# Nanobody design review: the ParE interface

The target is ParE, a plasmid stabilization system protein from Flavobacterium. The site considered here is a largely helical surface beside a short strand, with a mix of hydrophobic, polar and charged side chains.

Target sequence: MKEFKLIISRKAENQIEEVFLNYNLISDKVADNFLIQLYNCFNSINKNPTIFQVFKTHFRQVPIKKYPYLVIYSIENKNTIIILSVFHTSRDPSKKLR

Starting nanobody (VHH): QVKLEESGGGLVQAGGSLRLSCAASERFFRYNDIAWFRQAPGAEREFVAVIEWSEGRTYYADSVKGRFTISRDNAKVTVYLQMNNLKREDTAVYFCAVLRIGGGIGDESDYRYWGQGTQVTVSS

Predicted structure:
């Protein structure tokens, strides 16, 4: 069994921080739980990276439990997972990778 | 803008103890692994210790194992380094740093934010 190397892009990292700060204006607890669910999502991806819905051939998406966000990722070089974006489900789908 | 502030450095005799603190200004950093590095005069900066945010696991450089203890207070978003049985070779500027989400603990380039450092001087 090979453990995947998980890399979070700078874009995704900035999106995560922005989402946390926005929820933190509403409630510390809501913001905290967003990160907990996000990390649970990353763990699920790392454990079974090929089981989640394919998007545009090479990209995959996973909903964050109880939040209106998707994690967009790709599998590179058969052993690397790149988290590309954390995307709000109400936004224009064409912006998932932008 | 200062995001990490170290304190607790100073002059101490060999065999003594110091406790360093690293206070984070942003609550978001509660959800990041936070490490201490140190840099002696004329040397490259080296890893000292890191504490994971989620399960509190700790990792230490071999040179400090058994003497240094890293801990954190998540309510204050503060990380501590308890340094016991200090030796002359521990003399350095000590920096705290925030590991980016998904970064490698031992990879200095994966640390997103750094404090300005606090001087620790161990006299014999």
């Amino acid at each position: 069994m090979k453990e995947f190397k998980l890399i979070i892009s700078r874009k995704a990292e900035n999106q995560i921080e922005e989402v946390f700060l926005n929820y933190n204006l509403i409630s510390d607890k809501v913001a905290d739980n967003f990160l907990i669910q996000l990390y649970n999502c990353f763990n699920s991806i790392n454990k079974n990276p090929t089981i989640f819905q394919v998007f545009k051939t090479h990209f995959r998406q996973v909903p964050i439990k109880k939040y209106p966000y998707l994690v967009i990722y790709s599998i590179e070089n058969k052993n690397t997972i790149i988290i590309l974006s954390v995307f709000h489900t109400s936004r224009d789908p064409s912006k998932k990778l932008r | 803008q200062v995001k990490l502030e170290e304190s607790g450095g100073g002059l101490v005799q060999a065999g003594g103890s110091l406790r360093l603190s690293c206070a984070a200004s942003e609550r978001f950093f509660r959800y990041n692994d936070i490490a201490w590095f140190r840099q002696a005069p004329g040397a490259e900066r080296e890893f000292v210790a890191v504490i994971e945010w989620s399960e509190g696991r700790t990792y230490y450089a071999d040179s400090v194992k058994g003497r240094f203890t890293i801990s954190r207070d998540n309510a204050k978003v503060t990380v501590y380094l308890q340094m016991n049985n200090l030796k002359r070779e521990d003399t350095a500027v000590y920096f705290c740093a925030v590991l980016r989400i998904g970064g490698g603990i031992g990879d200095e380039s994966d640390y997103r934010y750094w404090g300005q450092g606090t001087q620790v001087t161990v006299s014999s």

All structures and effects on binding are computed, so they are plausible estimates from a model and have not been measured. Residues are numbered sequentially along each chain, without an antibody numbering scheme. Each mutant is built on and compared with the current lead, the best design so far. At first this is the starting nanobody, which the model cannot place reliably on ParE.

## The CDR1 and CDR3 loops

I101F, in CDR3, is expected to make little difference. It trades a branched aliphatic side chain for a larger aromatic one, but neither version settles into a dependable pose, so there are no contacts to compare. The starting design remains the current lead.

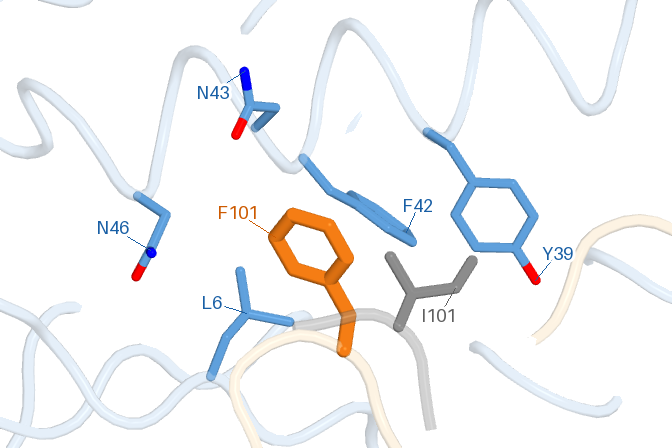
I101F near target L6, Y39 and F42, with the old binder laid onto the new pose, the old side chain in gray, the new in orange and target residues in blue. Here and below, any dashes link polar atoms that lie close in one sampled model; a bond that most other predictions lack is treated as absent in the text.

R27G+F28W+I101L+G102Y also leaves predicted binding about where it was. The mutant removes a positive charge from CDR1 and adds aromatic bulk to both loops, yet its placement stays uncertain. It is set aside.

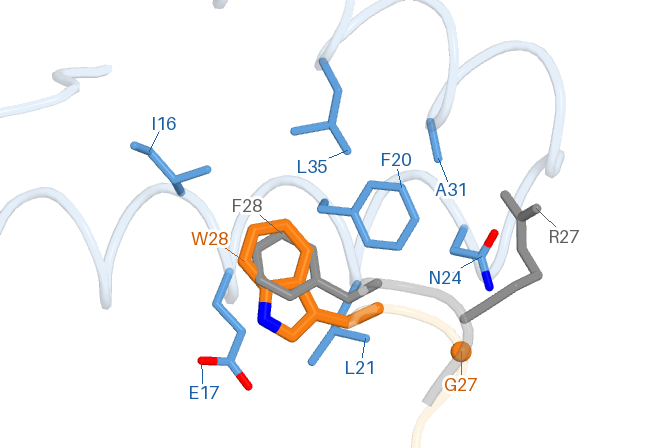
F28W and R27G, with target residues including E17, F20, N24 and L35.

F28Y+R30Q+I101L+D107V is expected to help greatly, and it becomes the current lead. The nanobody now has a defined pose. Binder Y28 lies against target E17, F20 and L35, while binder L101 rests on target I8 and E13 and hydrogen bonds to E13 through its own backbone. Binder Q30 only grazes target D32, and binder V107 makes no lasting contact. The contacts suggest that Y28 and L101 matter most, but the edits arrive together and none can take the credit alone. I101L was also in the previous mutant, where it did not suffice.

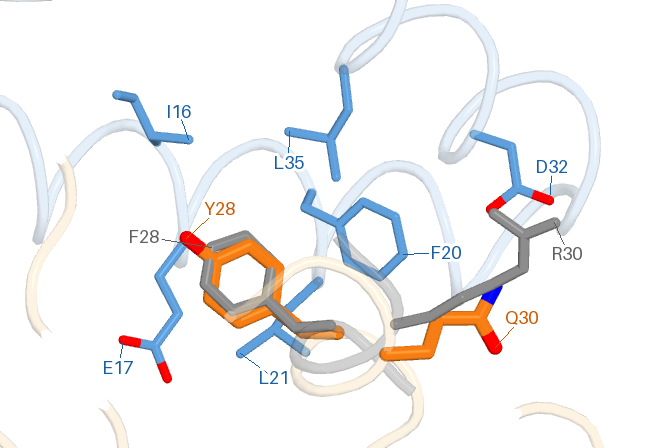
F28Y and R30Q, with target residues including E17, F20, D32 and L35.

## Binder aromatics around target E17 and F20

Y28W is expected to hurt badly. In the current lead, the tyrosine ring covers target F20 and L35 next to the polar E17, whereas with tryptophan the model loses the pose. The larger indole may not fit that space.

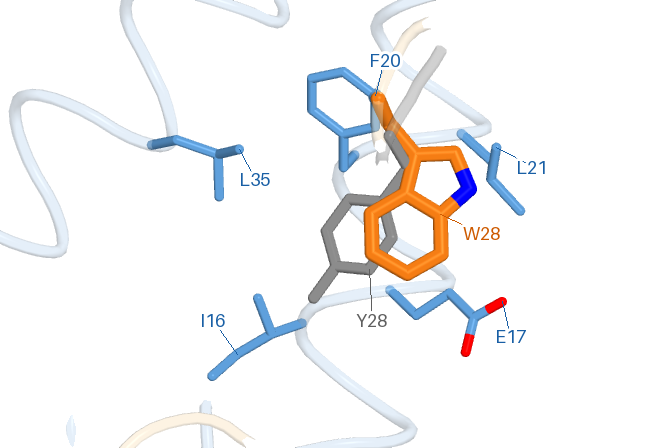
Y28W among target I16, E17, F20, L21 and L35.

Y28H is likewise expected to hurt a great deal, and no reliable pose remains. Histidine keeps a ring, but a smaller and more polar one that probably covers target F20 and L35 less well. Aromatic character alone seems insufficient here, and the tyrosine stays.

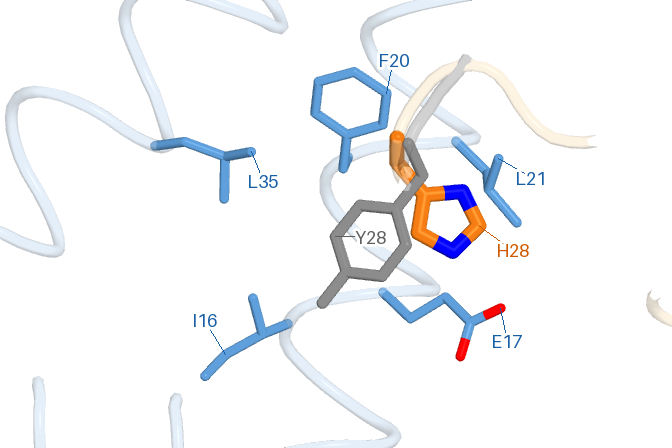
Y28H laid onto the earlier design's pose, near target E17, F20 and L35.

With Y31M, the edit is expected to hurt severely. Binder Y31 sits against target F20, D32 and L35 and hydrogen bonds to D32, so it serves both the oily patch and its acidic edge. Methionine is hydrophobic but has neither ring nor hydroxyl, and either loss could explain why the placement becomes uncertain.

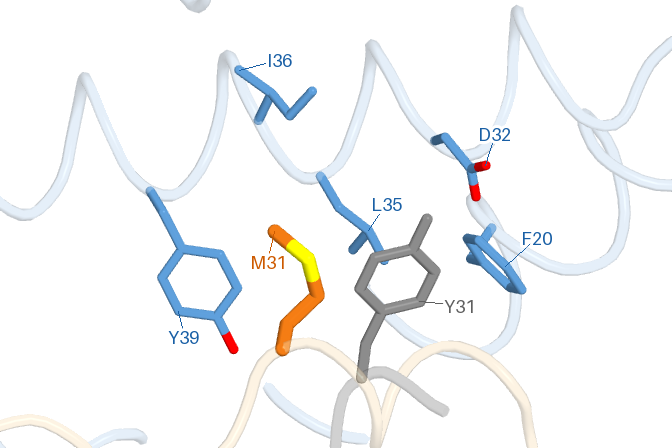
Y31M beside target F20, D32, L35, I36 and Y39.

Y113D, in CDR3, is expected to hurt sharply. Binder Y113 hydrogen bonds to target E17, and the mutant has no dependable pose. Aspartate is shorter, cannot normally donate that bond and brings a negative charge toward a glutamate, all plausible reasons for the loss.

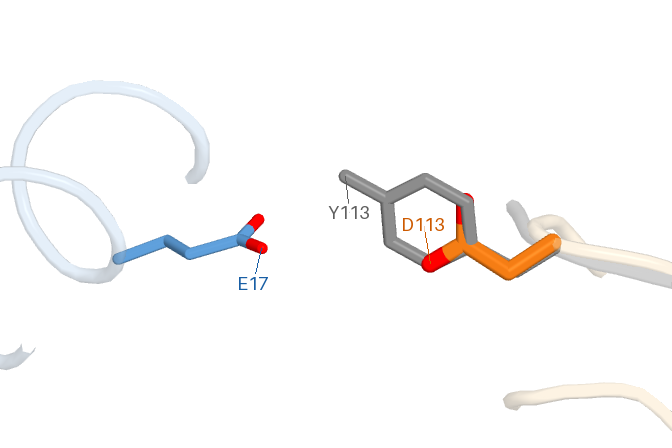
Y113D laid onto the earlier design's pose, with target E17.

## Loop positions near target I8 and L21, and the periphery

L101V is expected to hurt heavily, conservative as it looks. Leucine reaches target I8 and E13 while its backbone bonds to E13, and with valine the nanobody is no longer placed with confidence. Valine is shorter and branches next to the backbone, so it may fall short of target I8 or alter the loop's shape.

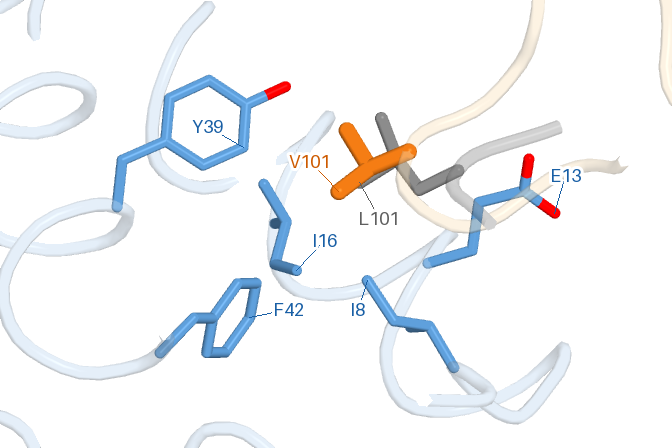
L101V with target I8, E13, I16, Y39 and F42.

E26G, in CDR1, is expected to hurt greatly. Binder E26 leans on target L21 but also lies near the like-charged target E17. Glycine removes that possible repulsion, yet the defined pose disappears. Losing the L21 contact, or loosening the loop that carries binder Y28, may cost more than the charge relief returns.

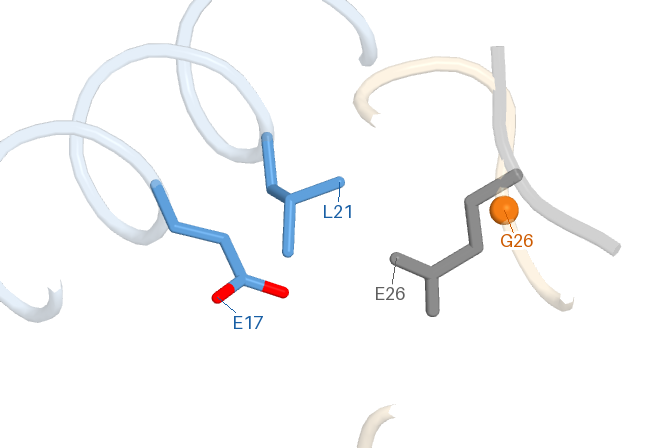
E26G next to target E17 and L21.

G104D, in CDR3, is expected to help, and it is carried forward into the current lead. Neither the glycine nor the aspartate touches the target consistently, so the contacts do not explain the gain. A less flexible loop is one possibility.

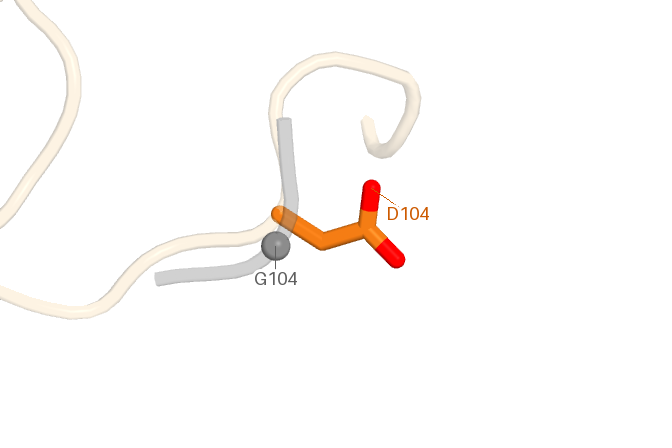
G104D, with no target residue close enough to be drawn.

## CDR1 along the target's helical face

For R27N, the prediction is essentially no change. Binder R27 forms salt bridges with target D28 and D32, lies against D28, and hydrogen bonds to target N24 and the D28 backbone. The mutant adopts a different pose, in which N27 rests on target Y39 and hydrogen bonds to target N40. Because the pose shifts, the tie does not show that asparagine can do arginine's job at the acidic patch. The current lead keeps R27.

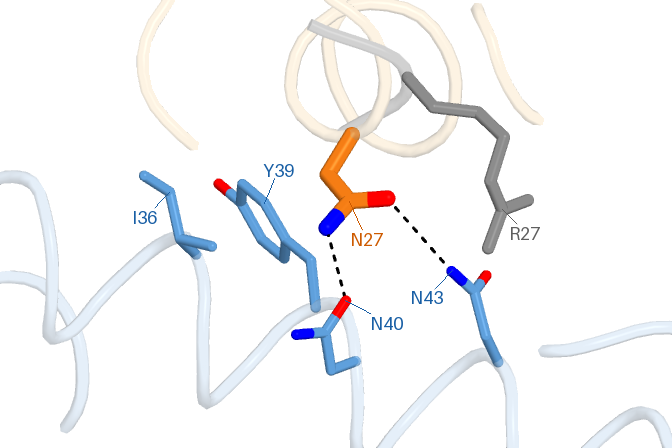
R27N with the old binder laid onto the new pose, near target I36, Y39, N40 and N43.

Y28T is expected to hurt badly. Threonine retains a hydroxyl but probably cannot span target E17, F20 and L35 as the ring does, and the model finds no settled pose. Taken with tryptophan and histidine, this suggests that the position depends on tyrosine's particular size and shape.

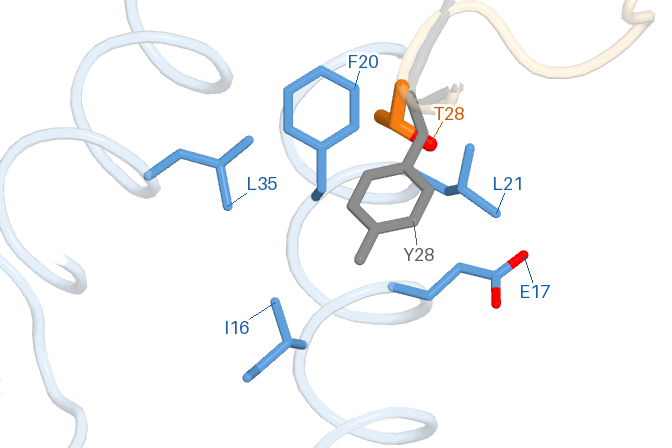
Y28T laid onto the earlier design's pose, near target E17, F20 and L35.

The combination E26N+Y28N+Y31M+R100D is expected to hurt severely. It replaces the binder residues that meet target L21, the F20 and L35 patch, and D32, and it reverses the charge of binder R100, which only brushes target I8 and E13. No reliable pose survives. Y31M was already very damaging alone, so this mutant says little about the other edits individually.

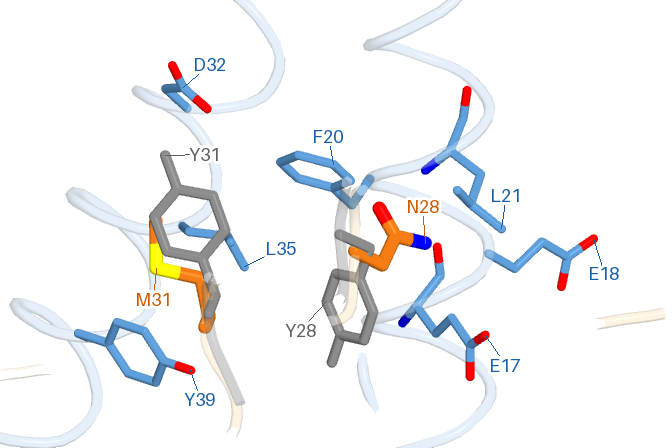
Y31M and Y28N laid onto the earlier design's pose, with target residues including E17, F20, D32 and L35.

## CDR3 beside the target strand

L101Y is expected to hurt a great deal. Where leucine fits against target I8 and E13, tyrosine leaves the placement unresolved. A long, rigid ring may be too bulky here, much as valine may be too short.

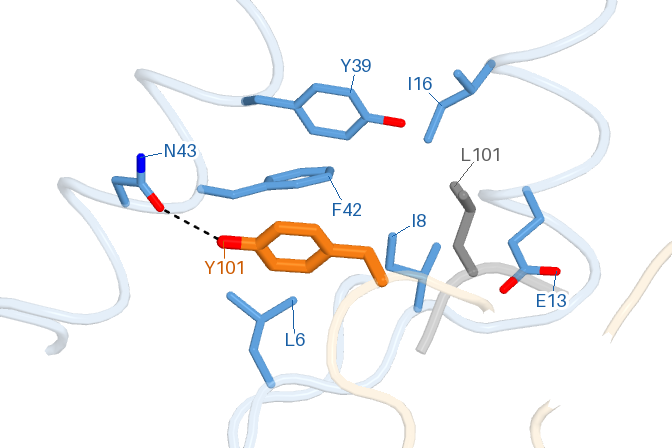
L101Y with target residues including I8, E13, I16, Y39 and F42.

G102S is expected to help greatly, and it joins the current lead. The glycine makes no persistent contact, whereas serine touches target I7 and hydrogen bonds to the backbone of target I8. Nearby, binder R100 gains its own hydrogen bond to that backbone and now lies along target R10, despite their like charges. A small polar side chain suits the exposed backbone groups of a strand, and replacing glycine may also steady the loop, which could account for the contacts gained at R100.

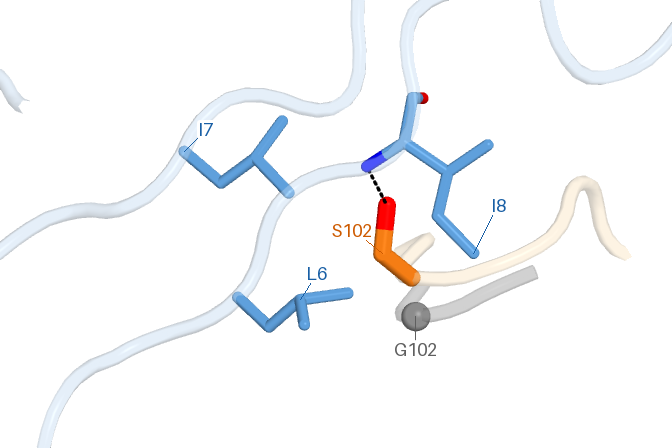
G102S beside target L6, I7 and I8.

L101N is expected to hurt sharply. Asparagine is close to leucine in size, but its polar amide is a poor partner for target I8, and the pose becomes unreliable. The bond to target E13 comes from the binder backbone and is in principle open to every residue tried here. The losses therefore point to a need for both leucine's shape and its hydrophobicity.

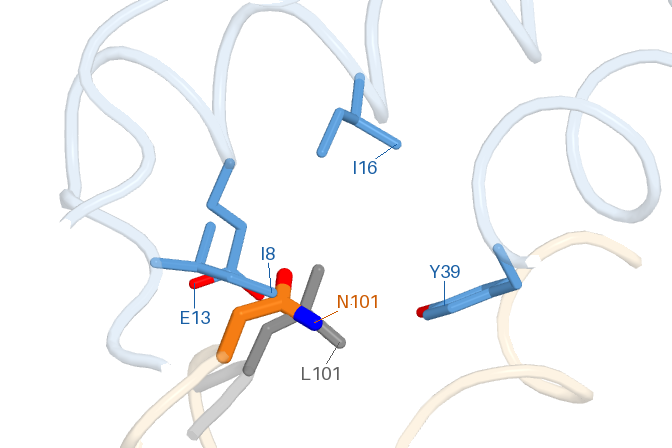
L101N laid onto the earlier design's pose, near target I8, E13, I16 and Y39.

R100Y is expected to hurt heavily. The mutant still has a defined pose, with the tyrosine against target R10 and E13, and the like-charge pairing with R10 is gone. So is arginine's hydrogen bond to the target I8 backbone, which suggests that holding the strand matters more than relieving the repulsion. Binder R100 stays.

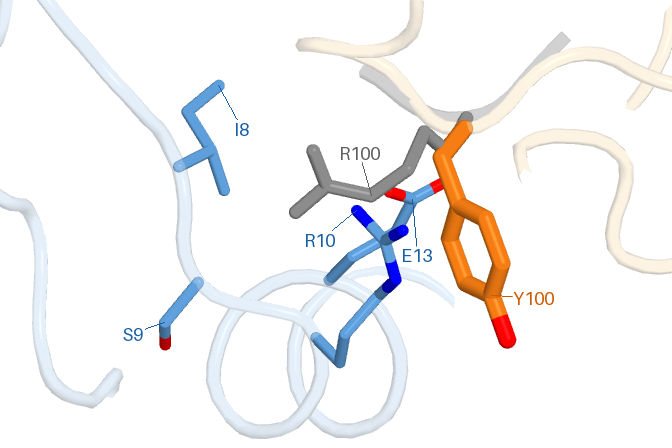
R100Y with target I8, S9, R10 and E13.

## The whole interface

The best design is the starting nanobody with F28Y+R30Q+I101L+G102S+G104D+D107V. It has a confidently modelled interface and is predicted to bind far better than the start.

Final sequence: QVKLEESGGGLVQAGGSLRLSCAASERYFQYNDIAWFRQAPGAEREFVAVIEWSEGRTYYADSVKGRFTISRDNAKVTVYLQMNNLKREDTAVYFCAVLRLSGDIGVESDYRYWGQGTQVTVSS

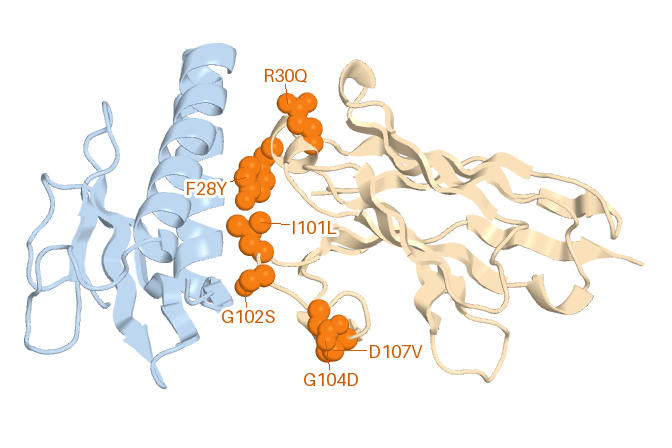
The final complex, with the target in pale blue, the binder in pale orange and side chains that differ from the start as orange spheres.

On the helical face, the predictions favor tyrosines at binder positions 28 and 31, both against target F20, with Y31 also reaching target L35 and bonding to D32. Binder E26 covers target L21 and fares much better than glycine. Binder R27 pairs with target D28 and D32, although asparagine does about as well in another pose.

At the strand, they favor leucine at binder position 101, flanked by arginine at 100 and serine at 102, which both bond to the target I8 backbone. Further along CDR3, they prefer aspartate to glycine at 104, for unclear reasons, and tyrosine at 113 as a hydrogen bond partner for target E17. Other modelled contacts are untested by edits: binder W53 on target Y39, binder S109 and D110 with target R10, and binder R112 with target E13, N14 and E17.

The predictions argue against resizing binder Y28 or L101, making L101 polar, or giving up the hydrogen bonding side chains at 31, 100 and 113. They also discourage removing a residue merely because it sits near a like charge, since its other contacts may be worth more.